Student: What surface does this nanobody cover on its target, a DnaB-like replicative helicase from unclassified Caudoviricetes?

The target sequence, possibly a single domain: MENRNLSNLNPVRSVYTVIGSICQDTELLRHNDCQLKPEDFMQSLHRIVFKAINNIVFNASGDRVTNITAIDIDNYLSSYPTQYKVWNEQKGYDYIQNCLEHANKETFWQSYDLLKKCLY

The starting nanobody: QVQLVETGGGLVQAGGSLRLSCATSGFTFSIRGMGWYRQAPGKERELVASISGGGLTIYADSVKGRFTISRDNAKNTISLEMNSLKPDDTAVYYCNIIRAGGRTNDNWGQGTQVTVSS

Folding the sequences together gives this model.
Amino acid sequence: MENRNLSNLNPVRSVYTVIGSICQDTELLRHNDCQLKPEDFMQSLHRIVFKAINNIVFNASGDRVTNITAIDIDNYLSSYPTQYKVWNEQKGYDYIQNCLEHANKETFWQSYDLLKKCLY
Amino acid sequence: QVQLVETGGGLVQAGGSLRLSCATSGFTFSIRGMGWYRQAPGKERELVASISGGGLTIYADSVKGRFTISRDNAKNTISLEMNSLKPDDTAVYYCNIIRAGGRTNDNWGQGTQVTVSS
Repeated sequence: MENRNLSNLNPVRSVYTVIGSICQDTELLRHNDCQLKPEDFMQSLHRIVFKAINNIVFNASGDRVTNITAIDIDNYLSSYPTQYKVWNEQKGYDYIQNCLEHANKETFWQSYDLLKKCLY
Repeated sequence: QVQLVETGGGLVQAGGSLRLSCATSGFTFSIRGMGWYRQAPGKERELVASISGGGLTIYADSVKGRFTISRDNAKNTISLEMNSLKPDDTAVYYCNIIRAGGRTNDNWGQGTQVTVSS
């Protein structure tokens, strides 16, 4: 079996694009075809960040949340000491900046498919 | 009832400094993100600096390196230290609670006028 498709995959880059694109446009997370779960994210920081984003998007009161910033995530996680420790120790702010640098709505679904298929 | 009272504005020459203060009450300050906003005549209100409950700070590009936001959870206050002021910084400055996605508490304080002369 040729490993070219698998050996060239960068699951971290796919996560960056997925998370970064959602932060810029939360309608991607609300899309009926988007079936992301915390278990889709292999690293603890990525999983904690996704949980925060998901709660902010779906549990916020008032007007619809359309975008998410690093301060929104930091502020949410600051009420959860164990998660906040991981966020800070693993430089969560820098992680979000990397995600935003890789945001791309045009390739979101390609990155989503890679995340769902290659990490399971 | 949320209350937000801004103070510390004034008239200052370009290159000068001011320190703004925001006294808050009516909510659990220590866990809430807070922001400083400004509104120049004929313009929309804009966020210039923010600070999370956990102390993370973010600045608008136009004020980076010149403005510093801080919080004092014991006094339920936030502050904005403004250095190297420019005429373009002239505005009414407001504080507010930051909600996700750039939202705020519905009510605003009176604000404090900052006027920077050349």

Tutor: It covers a helical patch and an adjoining loop. Binder CDR2 lies against target I71, D74, N75, Y84 and Y93, while CDR3 reaches target D63, V65 and D72. Numbering runs sequentially along each chain, without an antibody scheme. All structures and binding effects here are inferred by computation, not observed. Each step is compared with the parent, the best design so far.

Student: In CDR3, binder A100 rests against target V65. What does A to I at position 100 do?

Tutor: It is predicted to boost binding greatly, and this design becomes the parent. Binder I100 keeps V65 and also reaches target I56 and D72, while the backbone of binder G101 gains a hydrogen bond to target N67. The larger, branched side chain probably fills a partly hydrophobic hollow that alanine leaves open.

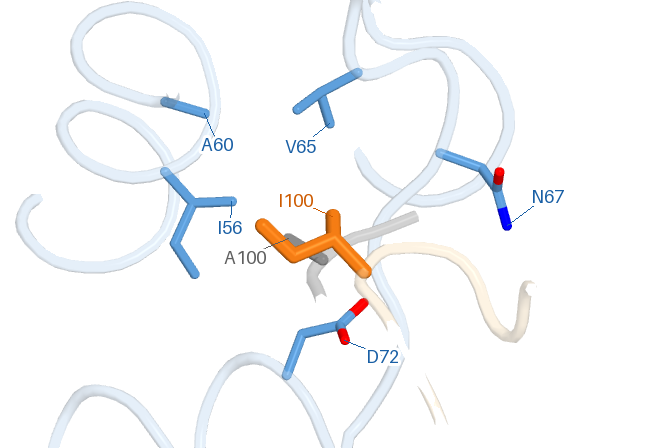
A to I at position 100 near target I56, V65, N67 and D72, with the old side chain gray, the new one orange and target residues blue. Each close-up shows one of several predicted models, with close polar atoms joined by dashes; some don't hold up in repeat predictions, and the text doesn't count them.

Student: Binder G54 makes a backbone hydrogen bond to target Y84, as G101 does to target N67 and D72. What about G to L at both positions 54 and 101?

Tutor: Predicted affinity is much lower, and no reliable binding arrangement emerges. Glycine allows close approach and unusual backbone angles, so leucine may crowd or distort either loop. This pair cannot tell us which.

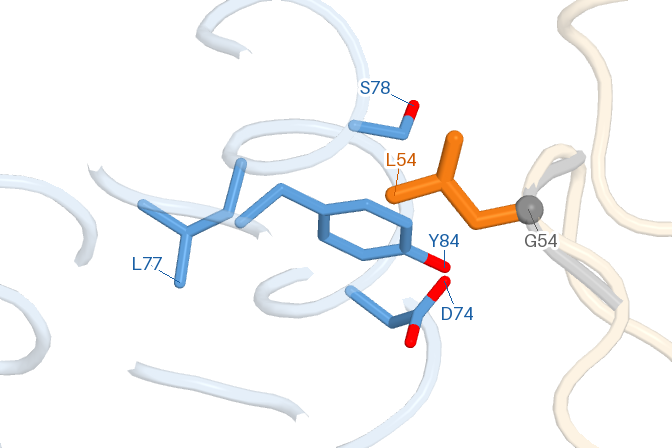
G to L at position 54, overlaid on the parent's pose near target D74, L77, S78 and Y84.

Student: Binder I100 touches target I56, V65 and D72, while R103 has no stable partner in this parent. Suppose we combine I to A at position 100 with R to G at position 103?

Tutor: The modelled interface deteriorates sharply, leaving the binder's placement uncertain. Restoring alanine presumably gives up the added packing. Yet the starting design has a defined interface with that alanine, so losing the arginine may matter too.

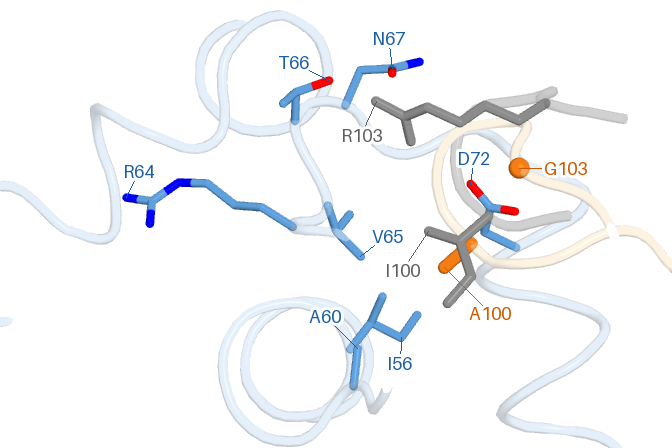
I to A at position 100 and R to G at position 103, with target I56, R64, V65, N67 and D72.

Student: And G to R at position 54 alone, where the binder backbone bonds to target Y84?

Tutor: That is predicted to be strongly deleterious, with no convincing pose. Arginine might seem suited to the nearby target D74, but this turn probably needs glycine's small size or flexibility, which would also fit the leucine result.

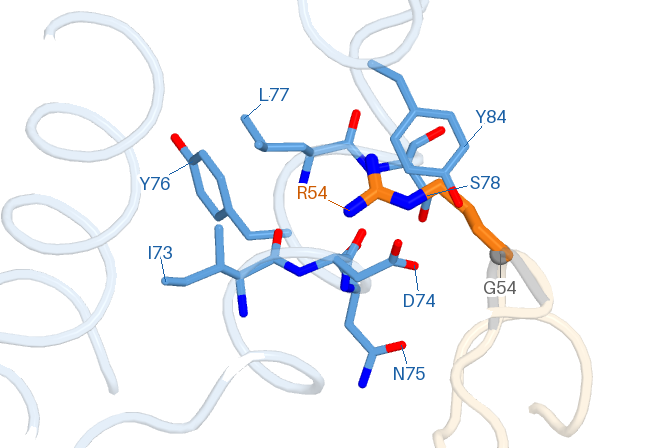
G to R at position 54, superimposed on the parent's pose beside target D74, S78 and Y84.

Student: Binder S52 in CDR2 sits against target I71 and D74 and hydrogen bonds to D74. What follows from S to L at position 52, plus R to G at position 103, which lacks a steady contact?

Tutor: Together they are predicted to diminish binding severely, and the complex is no longer well defined. Leucine cannot replace serine's hydroxyl and needs more room, though either replacement could be responsible.

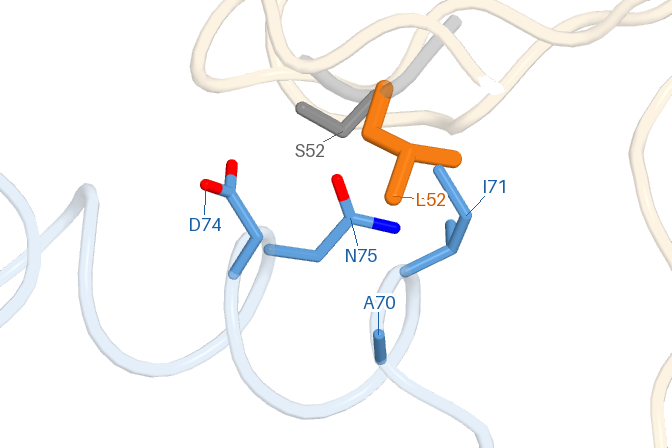
S to L at position 52, placed on the parent's pose near target I71, D74 and N75.

Student: Also in CDR2, binder I58 leans on target I71 and Y93. How does I to L at position 58 fare?

Tutor: Predicted affinity is lower. Leucine touches the same target residues, so the contacts alone do not explain the loss. Isoleucine's branching may simply fit this surface better.

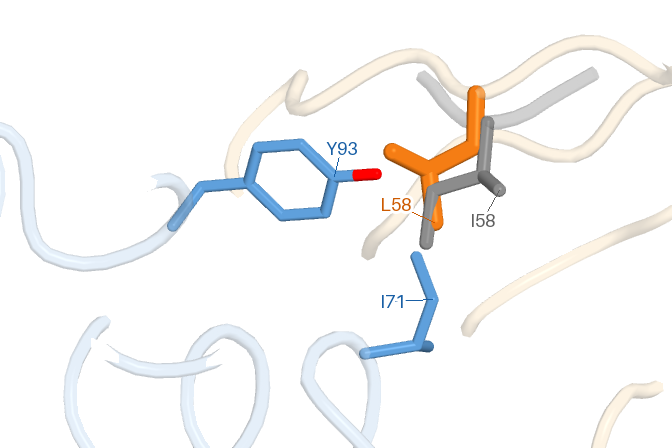
I to L at position 58 beside target I71 and Y93.

Student: What about S to R at position 52, replacing the binder serine that touches target I71 and bonds to D74?

Tutor: The modelled interface deteriorates badly, with no trustworthy placement. Arginine could in principle pair with aspartate, but the space probably suits only a small side chain, as the leucine variant also suggests.

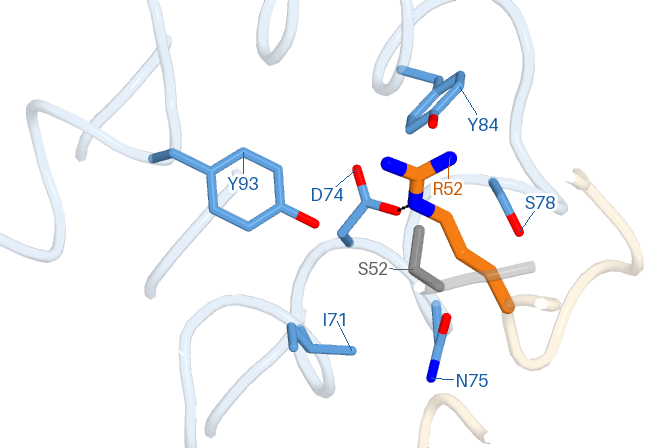
S to R at position 52, with target I71, D74, N75 and Y84.

Student: Take S to T at position 52, by target I71 and D74, together with I to R at position 100, by target I56, V65 and D72. What happens?

Tutor: Predicted affinity falls steeply, and the binder finds no dependable pose. Threonine keeps a hydroxyl but adds a methyl in what may be a tight space, while arginine brings charge to a partly hydrophobic site. Their effects cannot be separated.

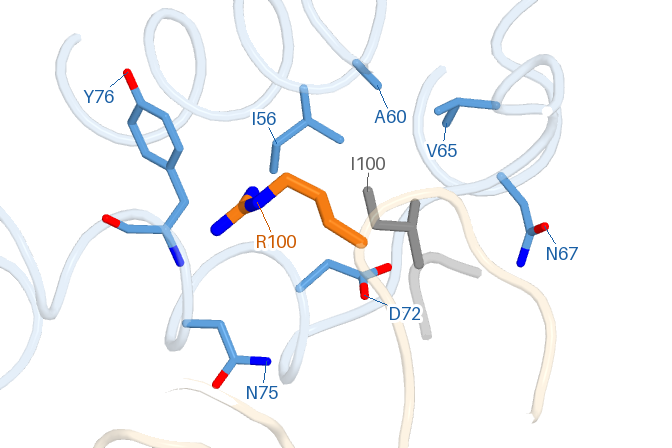
I to R at position 100, overlaid on the parent's pose near target I56, V65 and D72.

Student: The backbone of binder G101 bonds to target N67 and D72. What does G to T at position 101 alone give?

Tutor: It is predicted to be highly deleterious, and the binding geometry becomes uncertain. Both polar threonine and nonpolar leucine appear in such variants, so I infer that a side chain here hinders the backbone's approach.

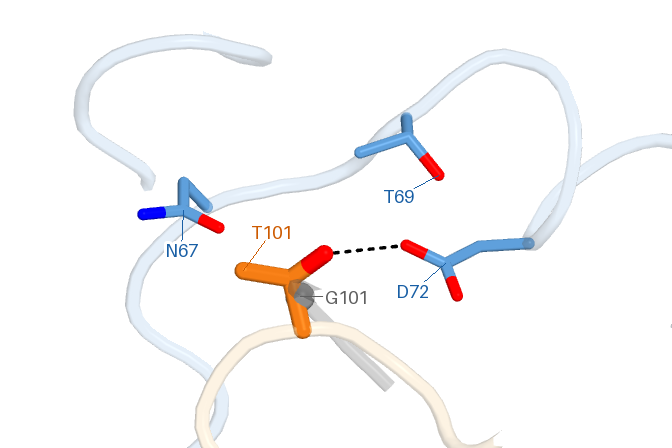
G to T at position 101 near target N67, T69 and D72.

Student: How about S to L at position 52 with I to L at position 58, where the binder meets target I71 and D74, and I71 and Y93, respectively?

Tutor: The pair is predicted to diminish binding drastically, with no credible pose. Since the replacement at 58 alone retains its contacts, leucine at 52 is the likelier source of the disruption.

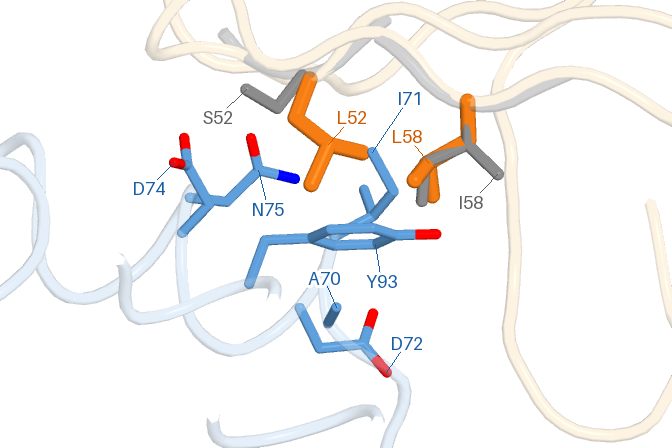
S to L at position 52 and I to L at position 58, superimposed on the parent's pose by target I71, D74 and Y93.

Student: And I to F at position 58, at the binder's contact with target I71 and Y93?

Tutor: Predicted affinity is far lower, and the binder cannot be placed reliably. A ring might stack against tyrosine, but this site seems to depend on isoleucine's shape as well as its hydrophobicity.

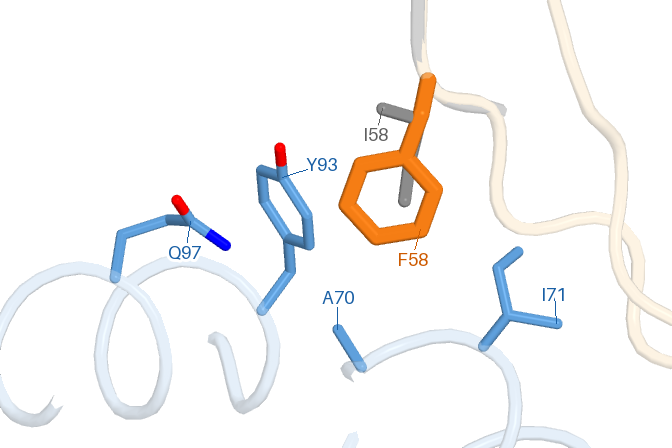
I to F at position 58, placed on the parent's pose near target I71 and Y93.

Student: Binder L56 in CDR2 lies against target D74 and Y93, and R103 has no lasting contact. What of L to D at position 56 with R to K at position 103?

Tutor: The combination is predicted to be very deleterious, leaving no clear pose. Aspartate removes nonpolar surface and may repel target D74. Lysine preserves the charge at 103, but that does not establish that it is harmless.

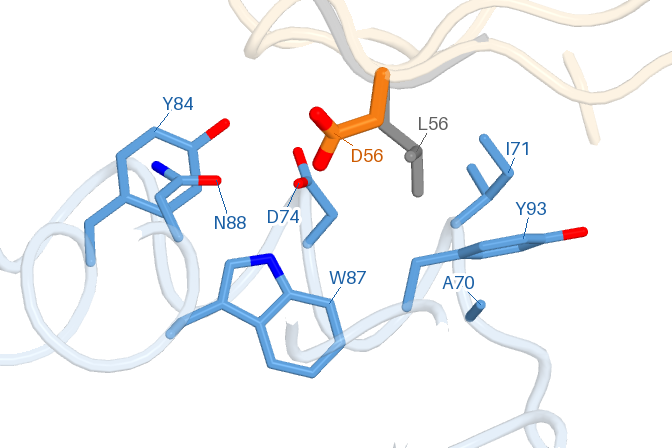
L to D at position 56, overlaid on the parent's pose with target D74, Y84 and Y93.

Student: Binder L56 and I58 both touch target Y93, and also D74 and I71, respectively. What comes of L to T at position 56 and I to Y at position 58?

Tutor: The modelled interface deteriorates greatly. Binder T56 hydrogen bonds to target D74 and Y84, and both new residues touch Y93, but Y58 loses target I71. The added bonds apparently do not make up for altered packing, though neither replacement is isolated.

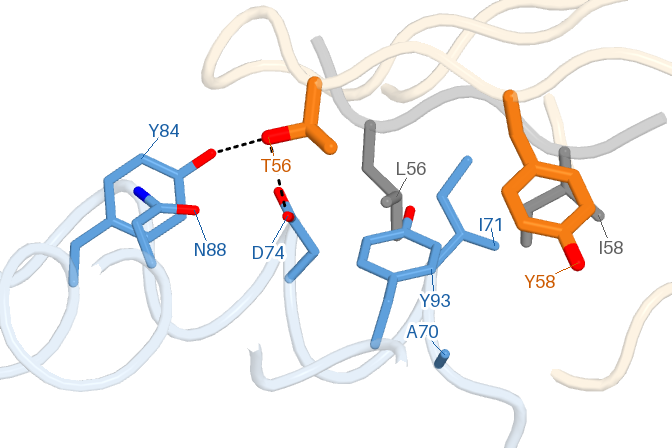
L to T at position 56 and I to Y at position 58, near target I71, D74, Y84 and Y93.

Student: What about R to W at position 103 alone, where the binder has no consistent target partner?

Tutor: It is predicted to diminish binding sharply, without a settled pose. The parent's contacts do not account for this. Arginine may support the CDR3 conformation or be attracted to the nearby target D63.

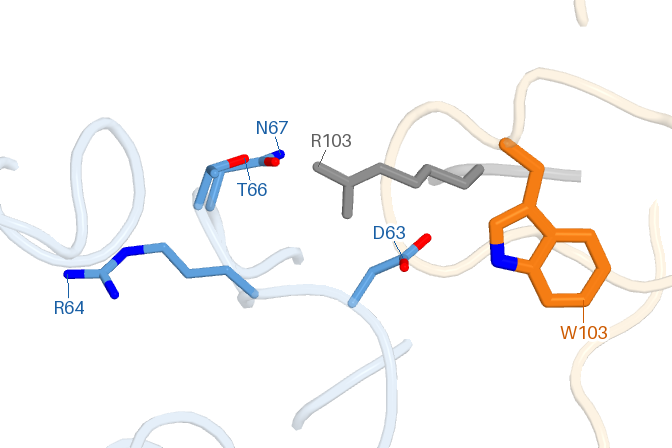
R to W at position 103, superimposed on the parent's pose near target D63, R64 and N67.

Student: And L to Y at position 56, where the binder rests on target D74 and Y93?

Tutor: Predicted affinity is considerably lower. Binder Y56 retains Y93 but loses D74. Taken with the aspartate and threonine variants, this suggests a preference for a medium-sized aliphatic side chain.

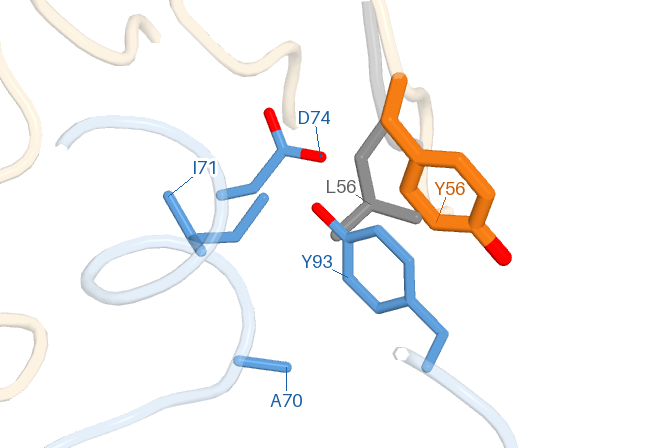
L to Y at position 56 beside target I71, D74 and Y93.

Student: In CDR1, binder I31 only grazes target N75. What does I to T at position 31 do?

Tutor: It is predicted to be about neutral, so the parent stays. Threonine makes similarly marginal contact, probably because this side chain lies outside the packed interface.

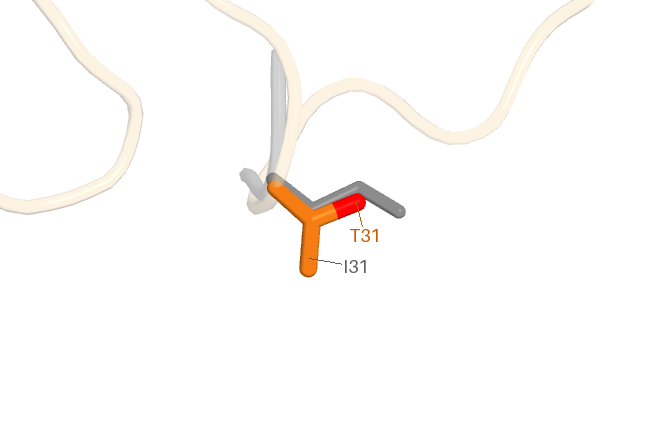
I to T at position 31, with no target residue close enough to be drawn.

Student: Binder G33 in CDR1 just brushes target N75, and I98 in CDR3 has no regular target contact. What about G to A at position 33 with I to L at position 98?

Tutor: The modelled interface improves, and both replacements are carried forward. Binder L98 packs against target I71, and A33 lightly touches I71 and N75. The backbone of binder I31 gains a hydrogen bond to target N75, while binder S52 shifts its packing from D74 to N75. Better enclosure of target I71 is a plausible reason, but neither replacement can be credited alone.

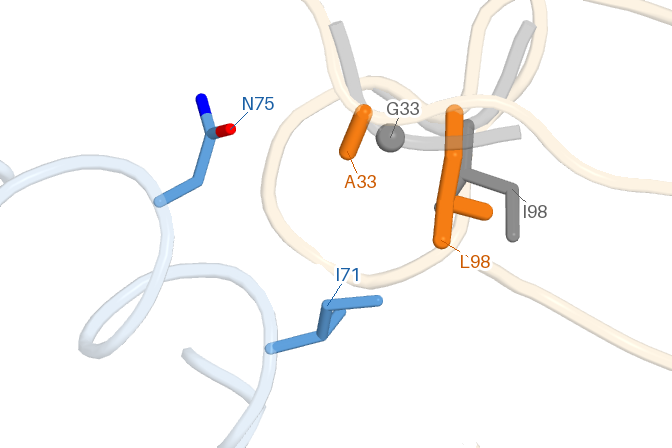
G to A at position 33 and I to L at position 98, with target I71 and N75.

Student: Which design is best overall?

Tutor: The one combining G to A at position 33, I to L at position 98 and A to I at position 100. Its predicted affinity is much higher than the starting design's, though the modelled interface is only moderately confident.

Its sequence: QVQLVETGGGLVQAGGSLRLSCATSGFTFSIRAMGWYRQAPGKERELVASISGGGLTIYADSVKGRFTISRDNAKNTISLEMNSLKPDDTAVYYCNILRIGGRTNDNWGQGTQVTVSS

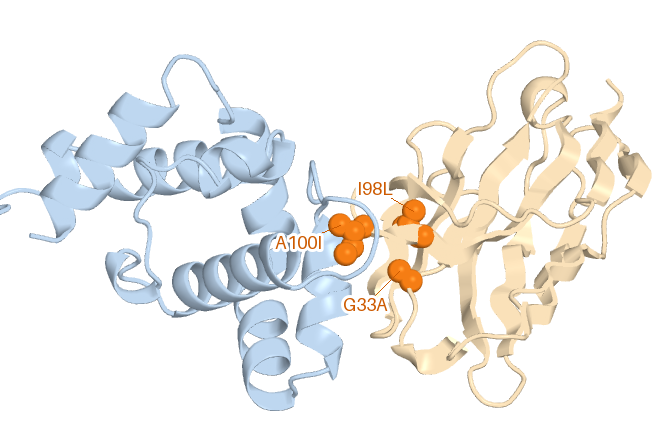
The whole final complex, with the target pale blue, the binder pale orange and side chains that differ from the start as orange spheres.

Student: So what does this target want from a binder?

Tutor: The predictions favor well-fitted aliphatic side chains: binder I100 against target I56, V65 and D72, I58 against target I71 and Y93, and L56 beside target D74. Binder L98, introduced together with A33, adds packing on target I71.

They also favor small residues where the binder comes close: S52 for its hydrogen bond to target D74, G54 for its backbone bond to target Y84, and G101 for its backbone bonds to target N67 and D72. The backbones of binder I31 and G53 engage target N75. Binder R103 is worth keeping, and in the final model both it and R99 form salt bridges with target D63.

They disfavor added bulk at binder positions 52, 54 and 101, and aromatic rings at 56, 58 and 103. Trading aliphatic packing for polar or charged groups also looks unpromising, although that evidence comes largely from paired replacements.